Student: The target is a cell wall hydrolase SleB domain-containing protein from Syntrophobacteraceae.

Target sequence: MVMLSLQELGDAELLARCIYGEARGEGLNGMIAVGHVVMNRYDAGGRYGVGLKGVILKPRQFSCFNSDDPNFKQITQREMVGDLISVCRSVADLLLEMTPGARRKEDPTHGATHYHAASIRPYWAGSSNMTFCVKIGNHLFWKEG

Starting minibinder: MLSAAVRRRGADKALNIFSVFTGTVSPRVIEAFRRFFDEKVRSRRGEGVSFLRILLEFFELYR

Here is the predicted structure of the unmutated complex.
């Protein structure tokens, strides 16, 4: 069976699917926040990957793209339809159309590059190089120094 | 200042988001939405524009 190659998606669609898979249960504020984290990594000049696809598809960075993730099957469909992915597409488009300066100014995460569900504590949370930024919905956002 | 086409496209995307979260919107609400966006976008001359910020402000007005 031929699976969709995520590399074949346009940047906006890939970003939309990332927001969907990571934050579809978080509401609009949570989707915007996750979208900003992805763009903060993108704006970091290669530190988190080269280009938007390099950031999003870097192995083990966004769990929705792991084949064992509950959202994986849905976000790797050739055609995604529905109100929520439509919202994620609009959020993605609006984020990509902002300048880096505007994204930084309006970023609800205050520059976060990492996040995790409040119910878990990954090994990097609280490390000396990580600064807590904000809690939005069920996610805690952190900036790497 | 952003072009009229860019402003309309951004407002349309923001309206899509608003409509999904609030359901069917009346022509009166759509008109209010578009006026609000036009005013906020124009007032940000020479600055980067965040349609997402403007959308969130509109939600605060209309819950």
């Amino acid at each position: 069976m031929v699976m969709l190659s995520l590399q074949e998606l346009g940047d906006a669609e890939l970003l939309a699917r990332c927001i969907y898979g990571e934050a579809r249960g978080e509401g609009l504020n949570g989707m915007i926040a996750v979208g900003h984290v992805v763009m903060n990594r993108y704006d970091a000049g290669g530190r988190y990957g080269v280009g938007l696809k390099g950031v999003i598809l870097k192995p083990r960075q966004f769990s929705c793209f792991n084949s064992d993730d509950p959202n994986f099957k849905q976000i790797t469909q050739r055609e995604m339809v529905g109100d929520l992915i439509s919202v994620c597409r609009s959020v993605a488009d609006l984020l990509l159309e902002m300048t880096p300066g505007a994204r930084r100014k309006e970023d609800p995460t205050h520059g976060a590059t990492h996040y995790h569900a409040a119910s878990i504590r990954p090994y990097w949370a609280g490390s000396s190089n990580m600064t807590f930024c904000v809690k939005i919905g069920n996610h805690l956002f952190w900036k790497e120094g | 200042m952003l072009s009229a086409a860019v402003r309309r496209r951004g407002a349309d995307k923001a309206l899509n988001i608003f409509s999904v979260f609030t359901g069917t919107v009346s022509p009166r609400v759509i008109e209010a939405f578009r006026r609000f966006f036009d005013e906020k976008v124009r007032s940000r001359r020479g600055e980067g524009v965040s349609f997402l910020r403007i959308l969130l402000e509109f939600f605060e007005l209309y819950r």

Tutor: The structures and outcomes we discuss are all computed, and none is measured.

Student: The first trial puts K13M and L55R into the starting binder, our initial template. What happens?

Tutor: It scores far below the template. Binder K13, in helix 1, forms a salt bridge with target D93 and rests against L94, while L55, in helix 3, grazes target L28. Methionine removes a charge and arginine adds one near a hydrophobic side chain. Either might matter, but the variant has no reliable predicted placement.

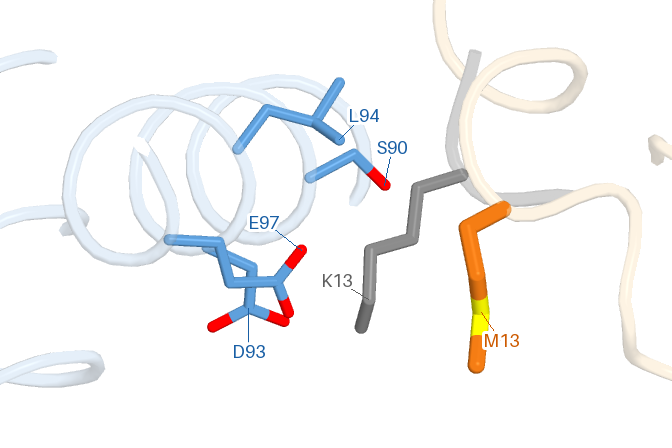
K13M overlaid on the earlier pose near target S90, D93, L94 and E97, with the old side chain gray, the new one orange and target residues blue. In every panel, a dashed line is a polar contact in that particular model; some don't hold up in repeat predictions, and the text doesn't count them.

Student: What about G10R with E47Q?

Tutor: That is a predicted gain, and both replacements enter the template. Glycine at binder position 10 hardly reaches target L94, whereas arginine lies against L94 and E97 and pairs with E97's negative charge. In the binder's loop, E47Q gives up a salt bridge to target K105 and only brushes T99. The arginine is the likelier contributor, though it isn't tested alone.

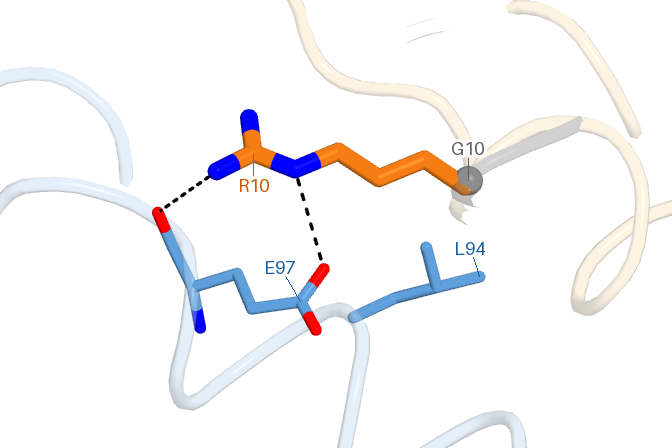
G10R beside target L94 and E97.

Student: Next come R10Y, A14F, N16Y and L52W.

Tutor: They come out far behind in the prediction, with no dependable pose. The binder gives up R10's charge and replaces N16, which hydrogen-bonds to target S86 and S90. Its L52 already fits among target I32, V91, L94 and L95, so tryptophan may crowd that hydrophobic patch.

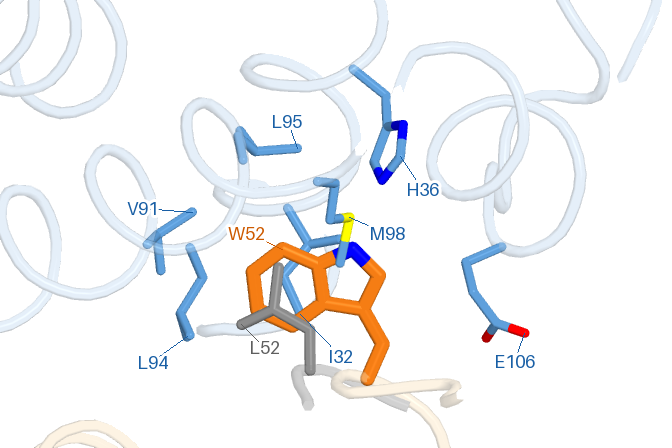
L52W among target I32, H36, V91, L94, L95, M98 and E106.

Student: And K13F, I17T, L52E and L56I?

Tutor: A large predicted loss, and the complex is too uncertain to read. In the template, binder I17 touches target L28, V87, S90 and V91, and L56 covers L28 and I32. Threonine at 17 and glutamate at 52 bring polar groups to greasy surfaces, a plausible cost, although K13's salt bridges go too.

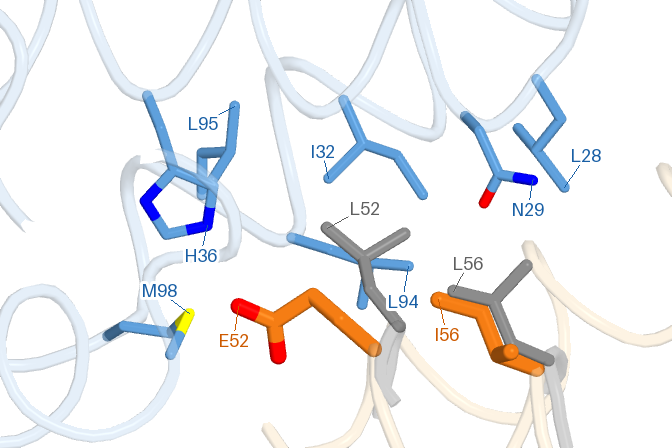
L52E and L56I overlaid on the earlier pose, near target L28, I32, L94 and L95.

Student: How do K13R, F21Y, L52M and L56F fare?

Tutor: They score far below the template. Binder R13 keeps the bridge to target D93 but loses the one to E97, which binder R9 picks up. Y21 adds a hydrogen bond to target L28's backbone, M52 keeps leucine's partners, and F56 also reaches N29. Binder I17 loses target V91, but these contacts hardly explain so large a drop.

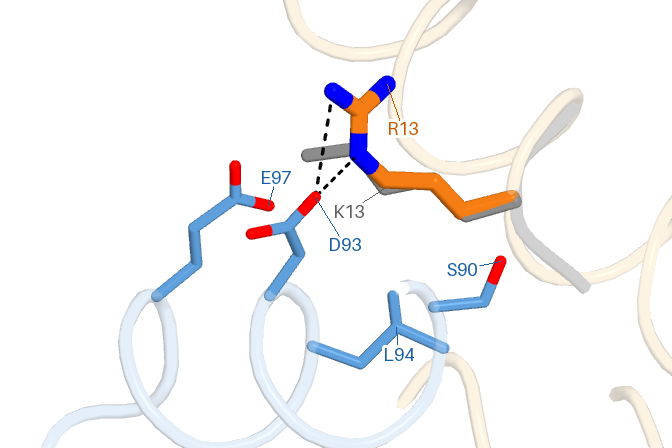
K13R with target S90, D93, L94 and E97.

Student: Suppose we take K13Y, L52Y, R53N and L55F.

Tutor: The binder is predicted to bind much worse, and it finds no convincing position. Its R53, in helix 3, normally makes a salt bridge and a backbone hydrogen bond with target E106. Asparagine is shorter and neutral, and three added rings may also strain the fit.

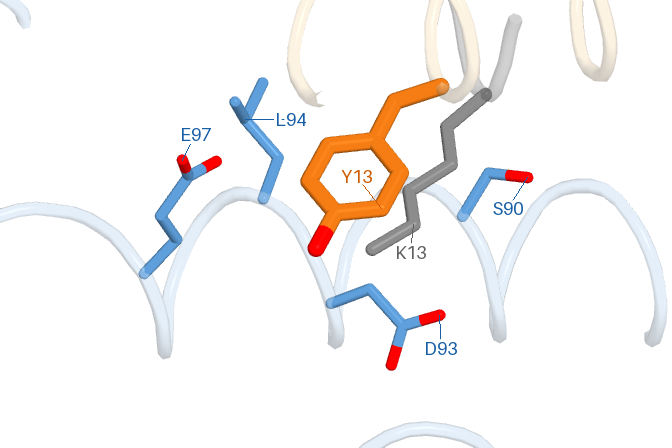
K13Y near target S90, D93, L94 and E97.

Student: What of K13M, I17S, F51Y and R53K?

Tutor: The set is predicted to be very harmful, leaving the pose unresolved. Lysine keeps the charge at binder position 53, but serine removes most of I17's hydrophobic bulk, and F51, which leans on target L94, acquires a hydroxyl. Their individual effects can't be separated.

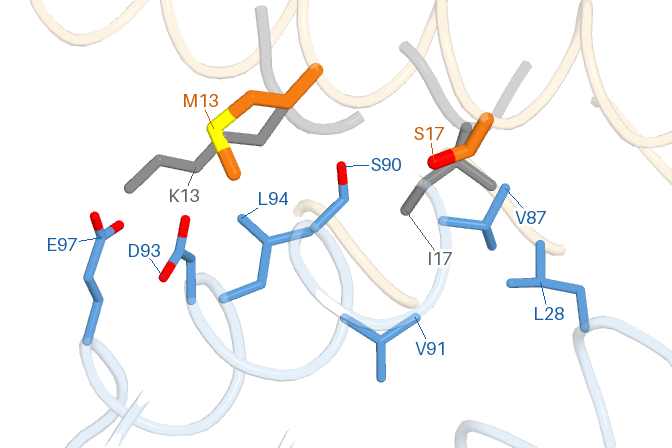
K13M and I17S by target L28, V87, S90, V91, D93 and L94.

Student: Then K13R with A14L?

Tutor: It falls far behind in the prediction, without a trustworthy complex. Binder A14 only skims target L94, so leucine could in principle fill a gap. There may be no room for it, or the arginine may be responsible.

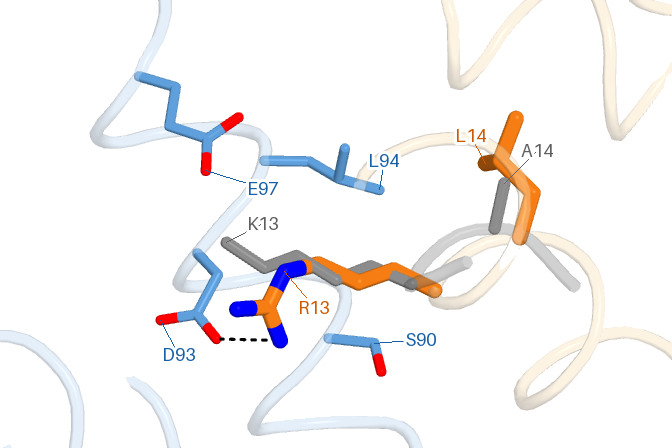
K13R and A14L beside target S90, D93, L94 and E97.

Student: How about R10E and I17V?

Tutor: The pair scores far below the template and yields no credible placement. Binder position 10 now carries the same charge as its former partner, target E97, so repulsion is a reasonable suspect. Valine also shortens the side chain that spans target L28, V87, S90 and V91.

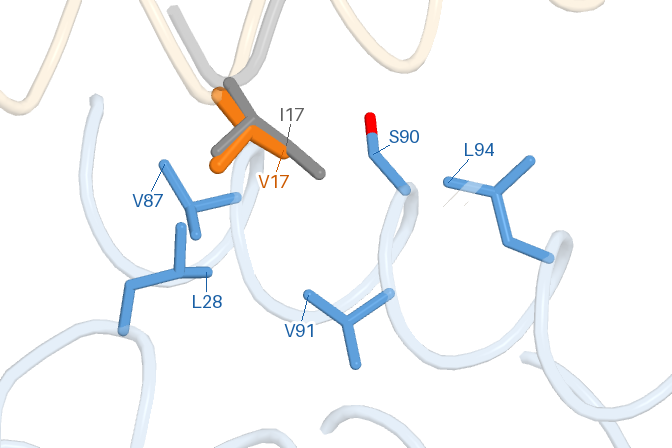
I17V near target L28, V87, S90, V91 and L94.

Student: Next is K13W, V20L, L52I and F59Y.

Tutor: This brings a large predicted loss, with no settled pose. Binder V20 sits against target D83 and V87, and F59 against L28. Those replacements and L52I are chemically modest but alter shape, while tryptophan at 13 is much bulkier. Any of them could disturb the fit.

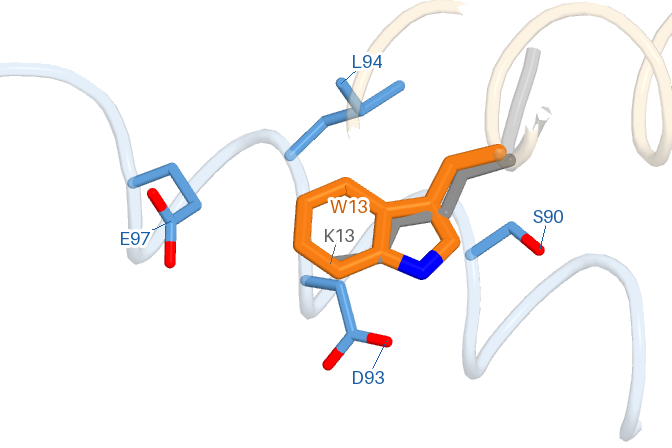
K13W near target S90, D93, L94 and E97.

Student: And K13R together with S50F?

Tutor: They are predicted to be very harmful, and the binder's placement is uncertain. Its loop residue S50 touches target E106, where phenylalanine offers no polar group. But K13R appears in three heavy losses with different companions, so suspicion falls on it too.

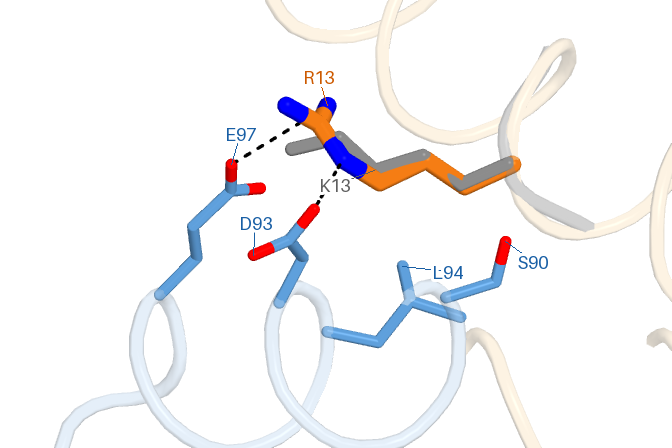
K13R facing target S90, D93, L94 and E97.

Student: What do K13A and F21M do?

Tutor: They score below the template. Binder A13 still touches target S90 and L94 but cannot bridge to D93 or E97. M21 retains phenylalanine's partners, target L28 and V87. Elsewhere binder L52 loses target V91 and L56 loses L28, which suggests looser hydrophobic packing.

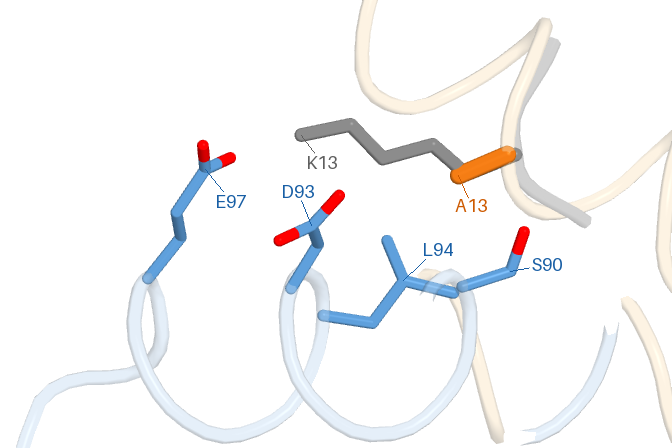
K13A with target S90, D93, L94 and E97.

Student: Now F21L, R44E, G48D and S50Y.

Tutor: These come out ahead in the prediction, and all four join the template. Binder G48 scarcely touches target A102, whereas D48 contacts M98 and A102 and hydrogen-bonds to T99, including its backbone. Y50 keeps target E106, adds M98 and hydrogen-bonds to H36. L21 retains target L28 and V87, and position 44, in helix 2, has no lasting contact either way. The loop's new interactions probably explain the gain, though none is isolated.

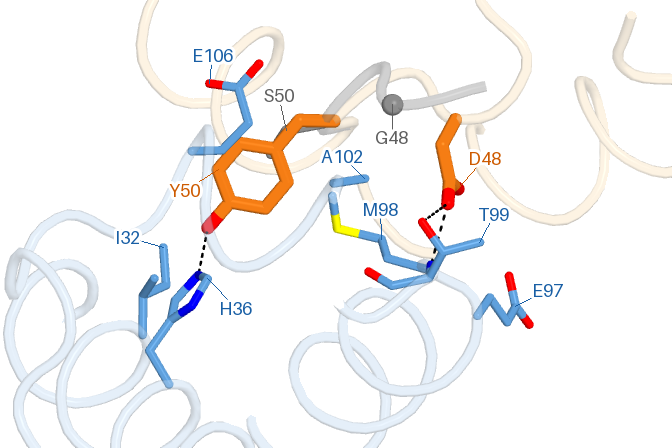
S50Y and G48D with target H36, M98, T99, A102 and E106.

Student: What happens with R7F and K13A?

Tutor: The pair is predicted to be harmless, about level with the template, which stays. Binder position 7 makes no persistent contact before or after. A13 loses the bridge to target D93 but touches S90 and L94, with a backbone hydrogen bond to S90, while binder L52 loses target V91. So that salt bridge looks dispensable here, and lost charge alone is a poor explanation for the earlier results at 13.

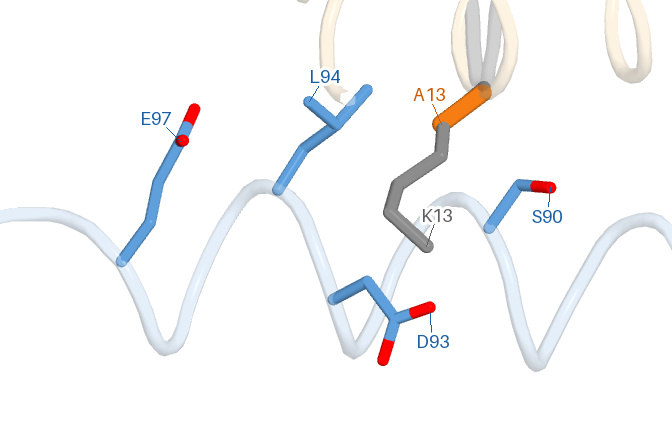
K13A next to target S90, D93, L94 and E97.

Student: And R7Y, F33A, Y50D and L56Q?

Tutor: They land far below the template. Binder D50 loses the hydrogen bond to target H36 and puts negative charge beside E106. Q56 trades target L28 for a hydrogen bond to N29, and binder N16 loses its bond to target S86's backbone. Positions 7 and 33 stay off the interface, though removing F33 could weaken the binder's own fold.

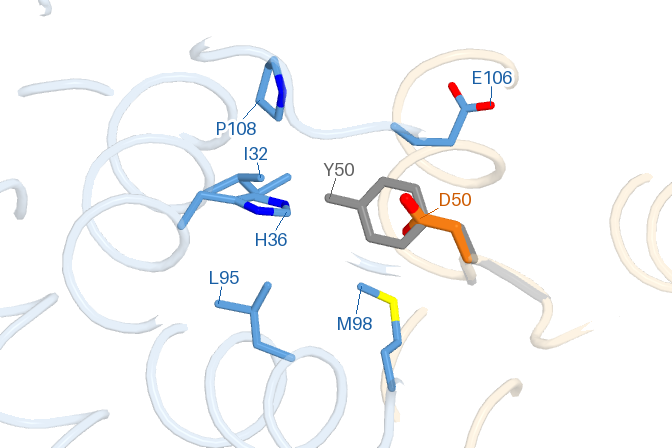
Y50D near target H36, M98 and E106.

Student: What about R9Y with R53Y?

Tutor: That variant is predicted to bind much worse. Binder R9 loses its bridge to target E97, with tyrosine just skirting D93 and E97. Y53 still touches target E106 but cannot pair with its charge, and binder L52 loses target V91. It seems at least one of these arginines matters.

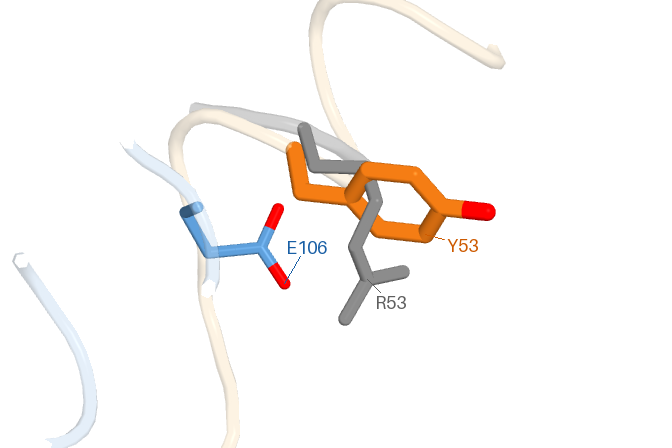
R53Y beside target E106.

Student: How do I17V and D48E compare?

Tutor: They give a predicted loss. Binder E48 preserves the hydrogen bonds to target T99 and the contacts with M98 and A102. V17 keeps target L28 and V87 but no longer reaches S90 or V91, making the shorter side chain the likelier cause.

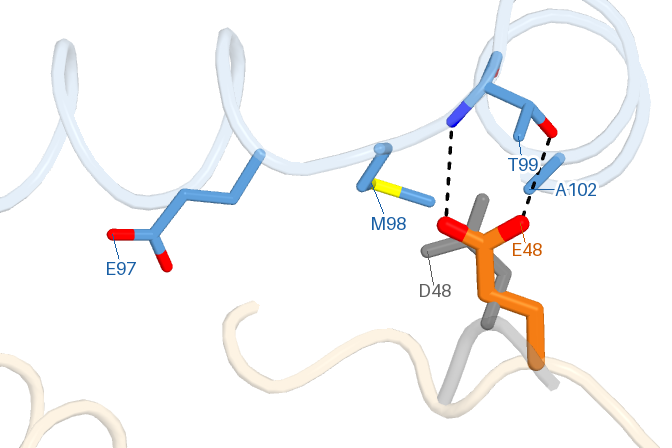
D48E with target E97, M98, T99 and A102.

Student: Then D48K and R53H?

Tutor: They come out far behind in the prediction, with no clear binding position. Lysine at binder position 48 cannot accept hydrogen bonds from target T99 as aspartate can. Histidine at 53 is shorter and mostly neutral, so it probably pairs poorly with target E106.

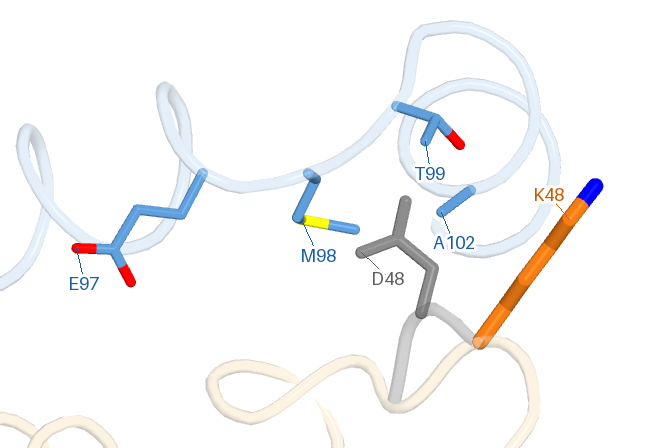
D48K near target E97, M98, T99 and A102.

Student: And N16H with E39R?

Tutor: They score about the same as the template, so neither is kept. Binder H16 touches target S86 and keeps one hydrogen bond to it, but loses those to S90 and the S86 backbone. Position 39, in helix 2, has no stable target contact in either form. Asparagine's full network appears unnecessary.

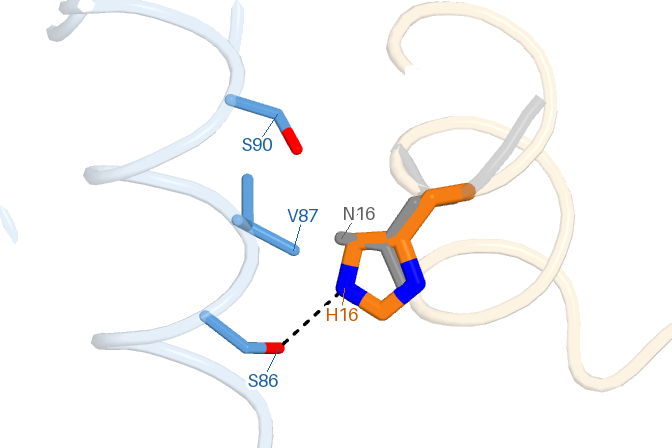
N16H beside target S86, V87 and S90.

Student: Which design is best overall?

Tutor: The template carrying G10R, F21L, R44E, E47Q, G48D and S50Y. It scores far above the start, and its interface is predicted with confidence.

Final sequence: MLSAAVRRRRADKALNIFSVLTGTVSPRVIEAFRRFFDEKVRSERGQDVYFLRILLEFFELYR

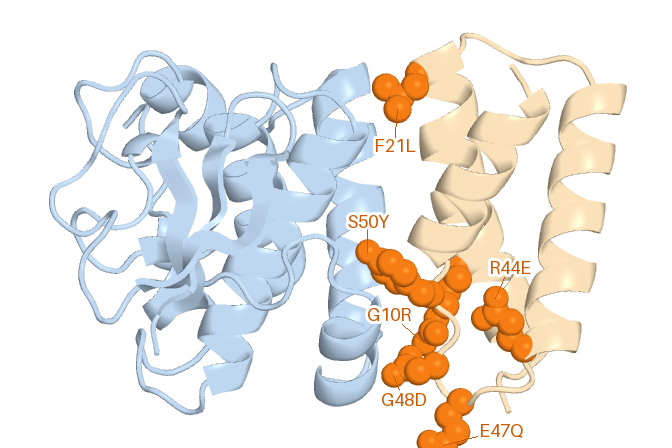
The whole final complex, with the target pale blue, the binder pale orange and side chains that differ from the start as orange spheres.

Student: So what does this target want from a binder?

Tutor: The predictions favor a hydrophobic center with polar partners around it. Binder I17, V20 and L21 in helix 1, and F51, L52, L55, L56 and F59 in helix 3, cover target L28, I32, V87, V91, L94 and L95. Around them, the favored design has arginines at 9 and 10 for target E97 and at 53 for E106. Its loop offers a hydrogen-bond acceptor at 48 for target T99 and tyrosine at 50 for H36 and M98. Binder position 16 seems to tolerate asparagine or histidine, and 13 lysine or alanine.

The predictions disfavor shortening binder position 17, putting polar groups or extra bulk at 52 and 56, placing acids at 10 or 50, and replacing R53. Arginine, methionine and aromatics at 13 also appear only in heavy losses. Since every trial combines replacements, each of these preferences remains an inference.